# Fitting a nanobody to a CdiA-CT RNase A domain

How does a binder hold a surface where acids, bases and nonpolar side chains lie close together? Each charge it brings may meet a partner or a like charge, and each polar group it buries needs a replacement for water. That is the problem posed by this site on a CdiA-CT RNase A domain-containing protein from Nocardiopsaceae bacterium YIM 96095.

Target sequence: MGGHTLDRHVGKDVEWLRRRAERDDLPQASSFTDQRTAEIAISNSLARNQNRIDNWINDADDAGQLVISKDPAGGNVGPIVRRDGSVKDGRKVTIVLRKDPNSDTGYRVHTAYPDK

Starting nanobody: QVQLVESGGGLVQAGGSLRLSCAASGSSIILYVMGWYRQAPGKQREVVATSLGPGNEKYADSVKGRFTISRDNDKNTVDLQMNNLKPEDTADYYCRADSLLESEPKYDYWGQGTQVTVSS

All structures and outcomes here are computed, and no experiment supports the predicted binding. Numbering is sequential along each chain, with no antibody scheme.

At the start, the binder's CDR1 lies against a target helix bearing Glu39, Ile42 and Ser43. Its CDR3 meets the target's loop at Asp104 and the strand from Tyr107 to His110. Each variant is built on the baseline, the best design so far, and compared with it. Swaps always refer to the binder.

## 1. What do L31D and D98N do together?

Predicted affinity falls sharply, and no reliable pose emerges. In the baseline, CDR1's Leu31 rests against target Glu39, Ile42 and Ser43, while CDR3's Asp98 forms a salt bridge with target Arg108. The swaps put an acid near an acid and remove an ion pair, so either could be responsible.

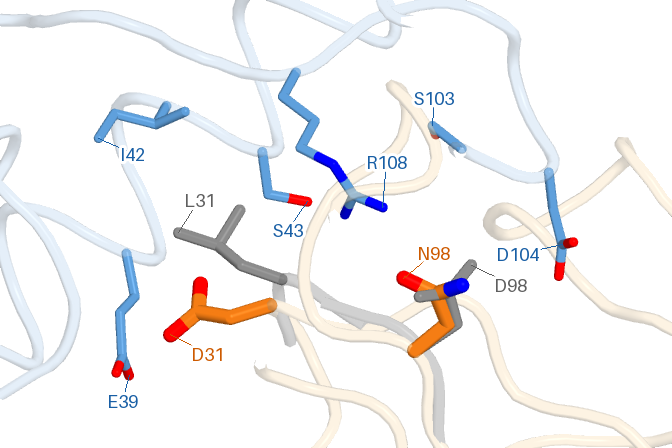
L31D and D98N overlaid on the baseline pose near target Glu39, Ile42 and Arg108, with old side chains gray, new ones orange and target residues blue. Each close-up shows one of several predicted models, with close polar atoms joined by dashes; the text counts only contacts that most of the models share.

## 2. How does L100E fare?

It ranks far worse, with no dependable pose. CDR3's Leu100 lies against target Tyr107 and pairs its backbone with target Val109. Glutamate keeps those backbone groups, so the likely cost is putting a charge against an aromatic ring.

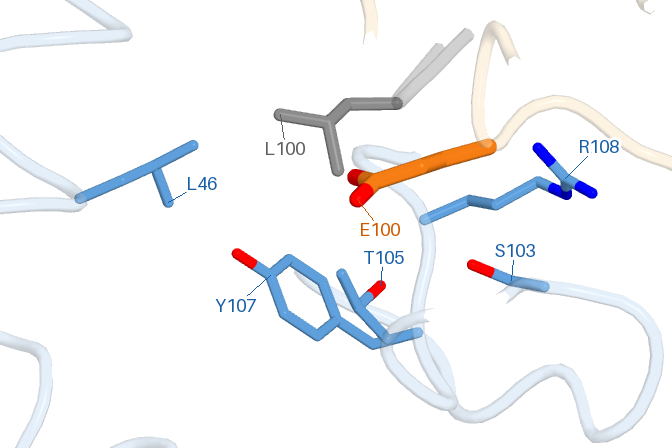
L100E overlaid on the baseline pose near target Leu46 and Tyr107.

## 3. What follows from S99V?

The variant is much less likely to bind, by the model, which cannot place it reliably. CDR3's Ser99 hydrogen-bonds to target Arg108 through its backbone. Valine could do the same, so the contacts leave this unexplained, though its branching may crowd the loop.

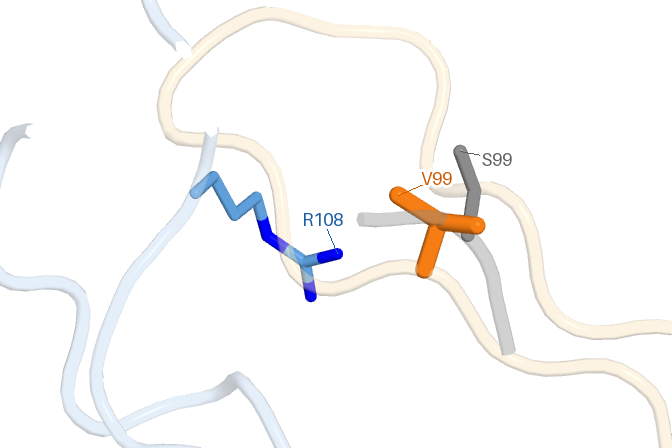
S99V overlaid on the baseline pose beside target Arg108.

## 4. What about L31R with R96N?

The predicted effect is strongly negative, and the pose becomes uncertain. Arginine at binder position 31 might pair with target Glu39, but it replaces leucine's compact nonpolar surface. Meanwhile CDR3's Arg96 gives up the charge behind its salt bridge to target Asp104. The two effects cannot be separated.

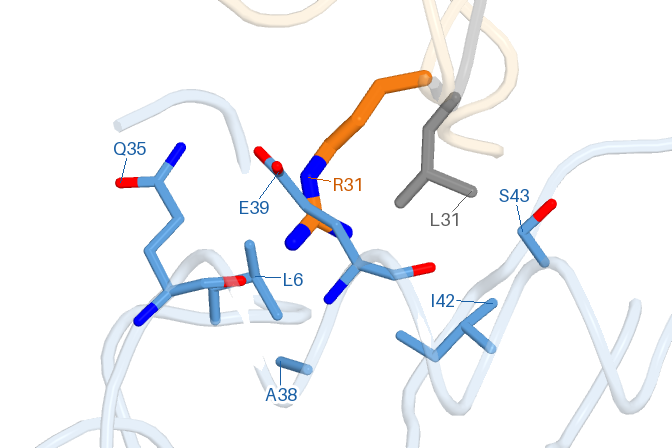
L31R overlaid on the baseline pose near target Glu39, Ile42 and Ser43.

## 5. Where do L31Q and D98N lead?

This variant is expected to be a far weaker binder, and it finds no convincing pose. Glutamine is neutral, so repulsion between binder position 31 and target Glu39 cannot explain this result. Poorer packing on target Ile42 could, as could the lost charge of binder Asp98.

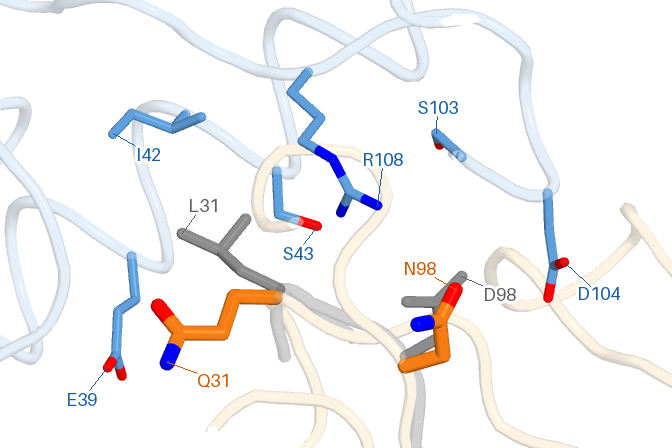
L31Q and D98N overlaid on the baseline pose near target Ile42, Asp104 and Arg108.

## 6. What does V33T change?

The variant ranks better and becomes the baseline. CDR1's Val33 only grazes target Asp104 and Thr105, whereas threonine settles against Asp104. It keeps valine's shape but trades a methyl for a hydroxyl, which plausibly suits an acidic neighbor.

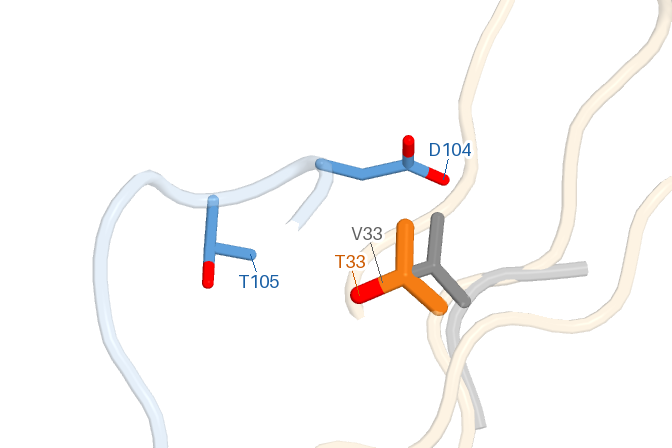
V33T beside target Asp104 and Thr105.

## 7. How do I30T and L31S fare?

Predicted affinity drops steeply, leaving no trustworthy pose. Binder Ile30 and Leu31 both lean on target Glu39, and Leu31 also covers Ile42 and Ser43. Two smaller, polar residues probably leave too little surface against this helix.

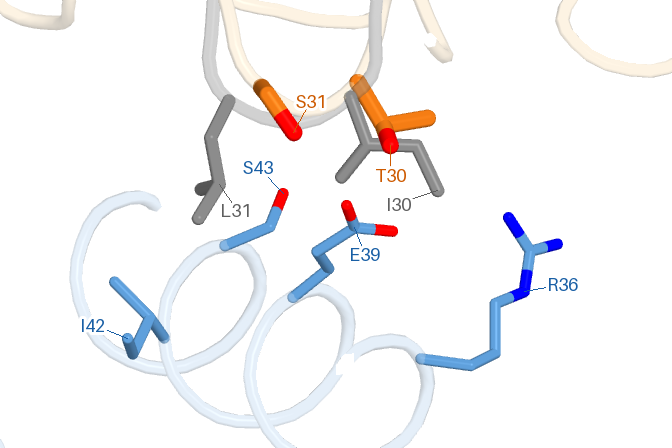
I30T and L31S overlaid on the baseline pose near target Glu39, Ile42 and Ser43.

## 8. What comes of D98F with L101K?

The pair ranks far worse, and its placement is unresolved. Phenylalanine cannot reproduce binder Asp98's salt bridge to target Arg108 or its hydrogen bond to the Asp104 backbone. Lysine brings a charge where CDR3's Leu101 touches the nonpolar target Val109. Both are plausible mismatches.

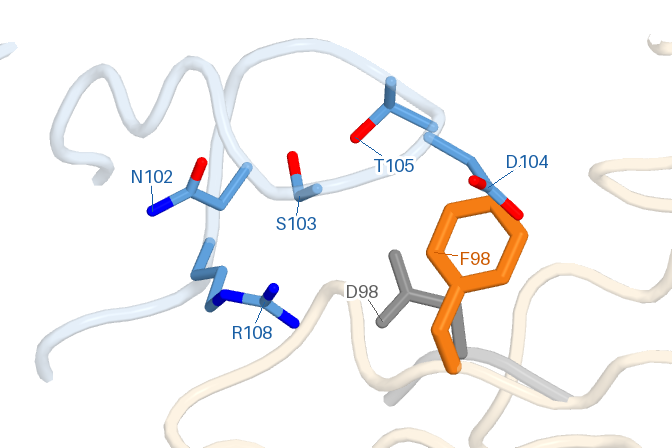
D98F overlaid on the baseline pose near target Asp104 and Arg108.

## 9. What happens with L31A, D98L and L101S?

Binding becomes much less likely, by the model, and no clear pose remains. The binder loses leucine bulk against target Ile42 and Val109, along with the acid facing target Arg108. No one swap can be blamed.

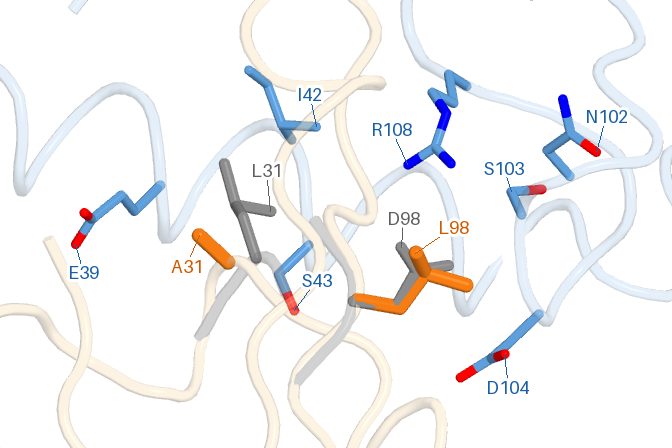
D98L and L31A overlaid on the baseline pose near target Ile42, Asp104 and Arg108.

## 10. How does S28Y compare?

It is expected to bind far more weakly and has no reliable pose. In this baseline, CDR1's Ser28 only brushes target Arg36 and Glu39, so little contact is there to lose. A bulky ring may instead crowd the helix or reshape CDR1.

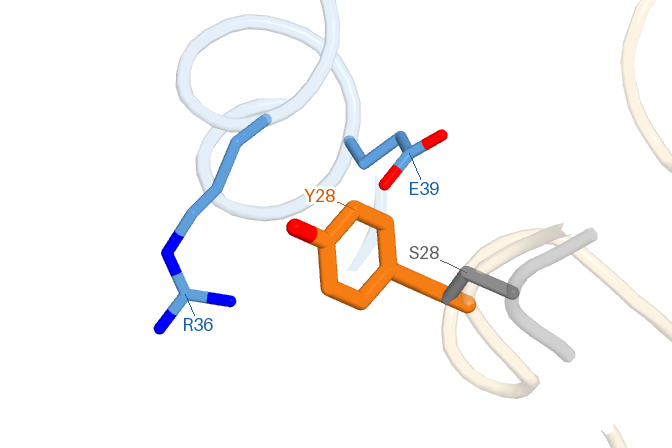
S28Y near target Arg36 and Glu39.

## 11. What do G53V and D98E bring?

Predicted affinity rises, and both swaps enter the baseline. CDR2's Gly53 has no steady contact, but valine reaches target Leu46, a natural nonpolar partner. The longer binder Glu98 keeps the bonds to target Arg108 and the Asp104 backbone while adding packing on Ser103 and Arg108.

Binder Glu102 also gains a salt bridge to target Arg98, while binder Thr33 and Tyr107 lose their packing. Either swap may drive the gain.

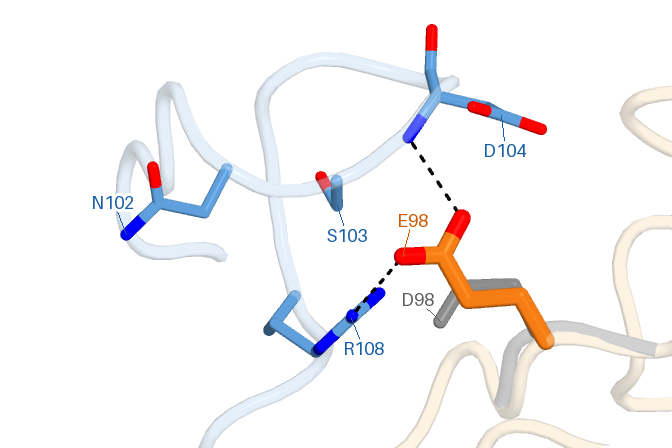
D98E near target Ser103, Asp104 and Arg108.

## 12. What is the effect of R96E?

The predicted effect is negative. Binder Arg96's salt bridge with target Asp104 gives way to two neighboring acids, whose repulsion probably unsettles the region. Framework Tyr37 loses its hydrogen bond to that aspartate, and binder Glu98 and Glu102 lose their salt bridges. New contacts from binder Thr33, Leu100 and Leu101 evidently do not compensate.

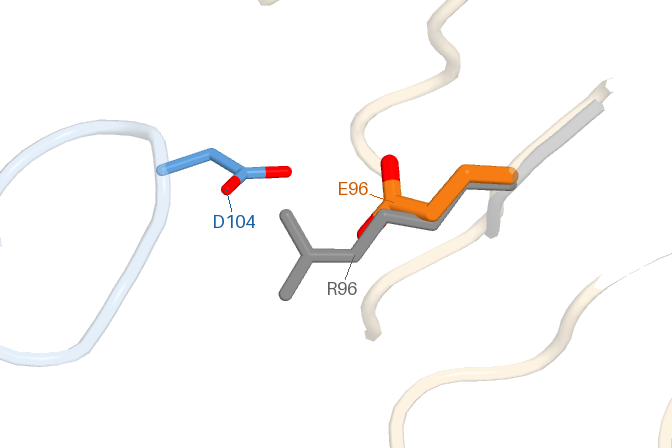
R96E beside target Asp104.

## 13. And E98K?

It ranks worse. Lysine keeps the packing on target Ser103 but loses glutamate's bonds to target Arg108 and the Asp104 backbone, and binder Ser99 and Glu102 also let go of Arg108. Removing the like charge near Asp104 apparently counts for less than these losses.

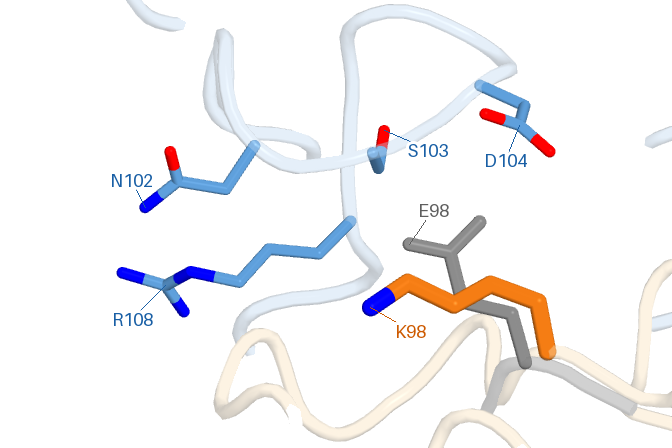
E98K near target Ser103, Asp104 and Arg108.

## 14. What results from N56S, E98R and L101T?

Predicted affinity falls a long way. CDR2's Ser56 retains asparagine's contacts with target Gln50. Binder Thr101 still touches target Val109 and trades packing on Thr5 for a backbone hydrogen bond. Binder Arg98 replaces glutamate's contacts with a bond to the target's Asn102 backbone.

Binder Glu102 also loses its backbone pairing with target Val109. CDR3 seems to slip along the strand, though no single cause is isolated.

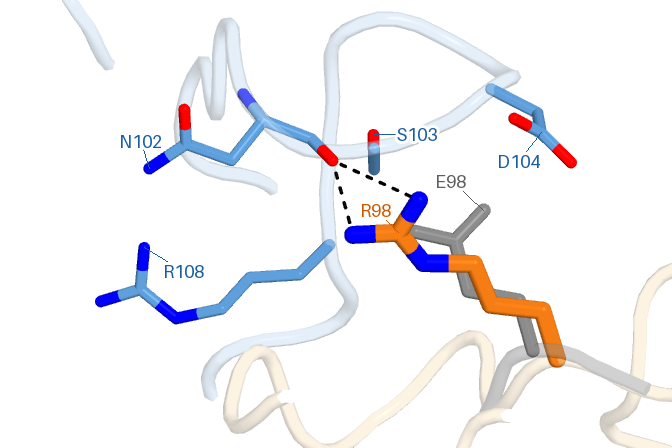
E98R near target Asn102, Asp104 and Arg108.

## 15. What does L31D do alone?

The variant is far less likely to bind, by the model, and lacks a credible pose. This swap is therefore enough to disrupt the modelled complex. Aspartate probably covers target Ile42 poorly and repels Glu39.

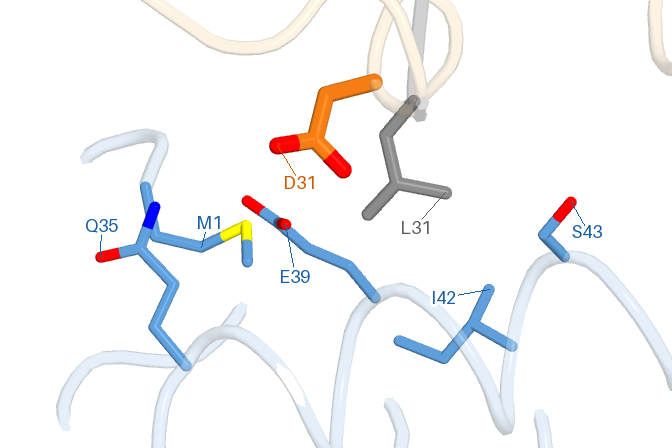
L31D overlaid on the baseline pose near target Glu39, Ile42 and Ser43.

## 16. How do P54G, E102A and Y107L fare?

The variant is expected to be a stronger binder, and it becomes the baseline. Like proline before it, CDR2's Gly54 only skims target Ser43 and Ala47. Neither residue at binder position 107 makes steady contact. Binder Ala102 sheds glutamate's contacts with target Arg98, Arg108 and His110 but keeps its backbone bonds to Thr5 and Val109.

Binder Val53 now meets target Ser43, Leu100 packs against Val109, and Leu101 gains a backbone bond to Arg108. Binder Glu98's salt bridge, Asn56's hydrogen bond and Leu52's packing disappear. The loops may simply seat better, but the credit cannot be divided.

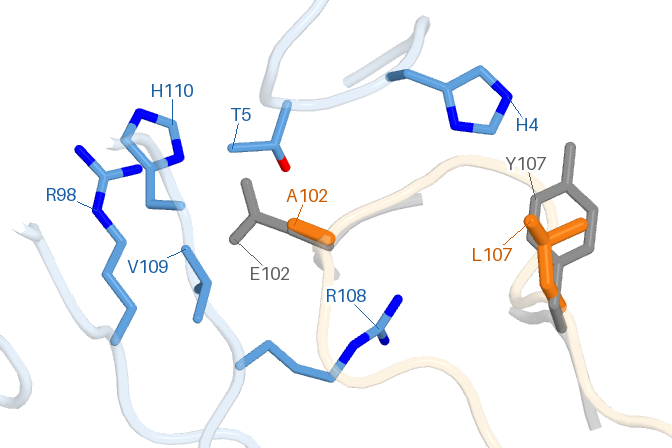
E102A and Y107L near target Thr5, Arg108, Val109 and His110.

## 17. What about S28R with E98N?

It ranks far worse. Binder Arg28 brings a positive charge close to target Arg36. Binder Asn98 rests on target Asp104 but loses glutamate's hydrogen bond to that backbone and its packing on Ser103. Either change could outweigh binder Ile30's new contact with target Ser43.

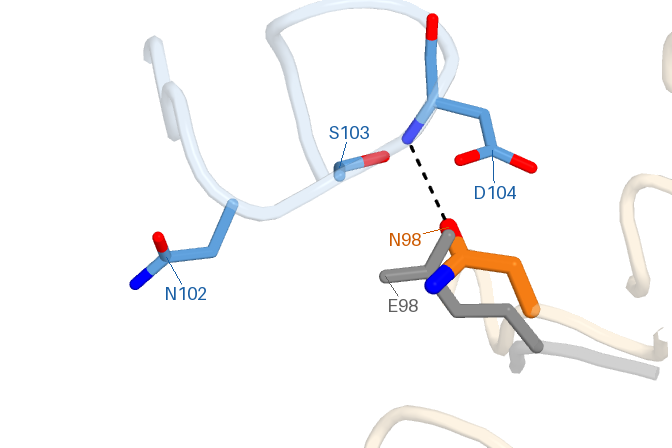
E98N near target Ser103 and Asp104.

## 18. What does A102D do?

The predicted effect is large and negative. Binder Asp102 keeps the backbone pairing with target Val109 and touches Arg108, but forms no salt bridge and loses the backbone bond to Thr5. Glutamate is tolerated here in earlier baselines, so the trouble may be a charge held too close to the backbone.

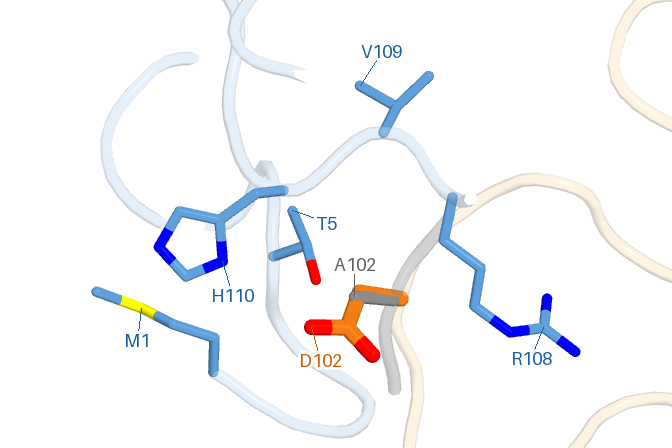
A102D near target Thr5, Arg108 and Val109.

## 19. How do G54E and K106E compare?

Predicted affinity falls steeply. Binder Glu54 adds packing on target Leu46, Gln50 and Tyr107 and hydrogen bonds to the last two, but sits near target Asp54. In CDR3, Glu106 loses lysine's packing on target Arg108, and Leu101 loses its backbone bond there. Despite further gains by binder Leu52, Asn56 and Glu98, repulsion or a looser CDR3 may dominate.

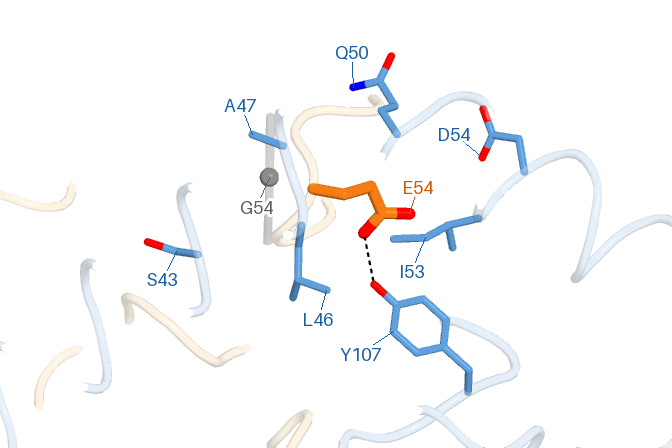
G54E near target Leu46, Gln50, Asp54 and Tyr107.

## What does this target want from a binder?

The best design is variant 16, which carries V33T, G53V, P54G, D98E, E102A and Y107L. It ranks far better than the start, and its interface is predicted with confidence.

Final sequence: QVQLVESGGGLVQAGGSLRLSCAASGSSIILYTMGWYRQAPGKQREVVATSLVGGNEKYADSVKGRFTISRDNDKNTVDLQMNNLKPEDTADYYCRAESLLASEPKLDYWGQGTQVTVSS

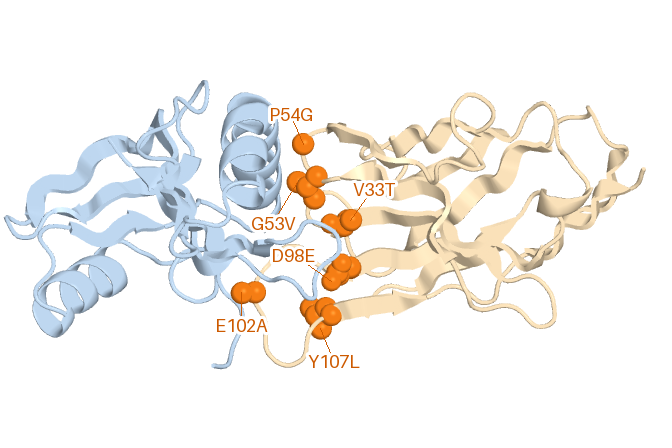
The final complex, with the target pale blue, the binder pale orange and the changed side chains as orange spheres.

Against the target's helix, the predictions favor nonpolar packing from binder Ile30, Leu31 and Val53, flanked by framework Asp74's salt bridge to target Arg36 and Asn56's contact with target Gln50.

At the target's Asp104 loop, they favor a positive charge at binder position 96, a hydrogen bond from Tyr37, threonine at 33 and glutamate at 98. That glutamate bonds to the target backbone, and its salt bridge appears dispensable.

Along the target's strand, they favor backbone pairing by CDR3, with small Ser99 leading into Leu100 and Leu101, which cover target Tyr107, Val109 and Leu6. Alanine suffices at binder position 102, and Lys106 rests on target Arg108.

On the binder, the predictions argue against acids at 31, 96 and 100, lysine at 98, aspartate at 102, valine at 99 and bulk at 28. Extra contacts alone do not ensure a better rank, and the backbone fit and nonpolar packing seem more worth protecting.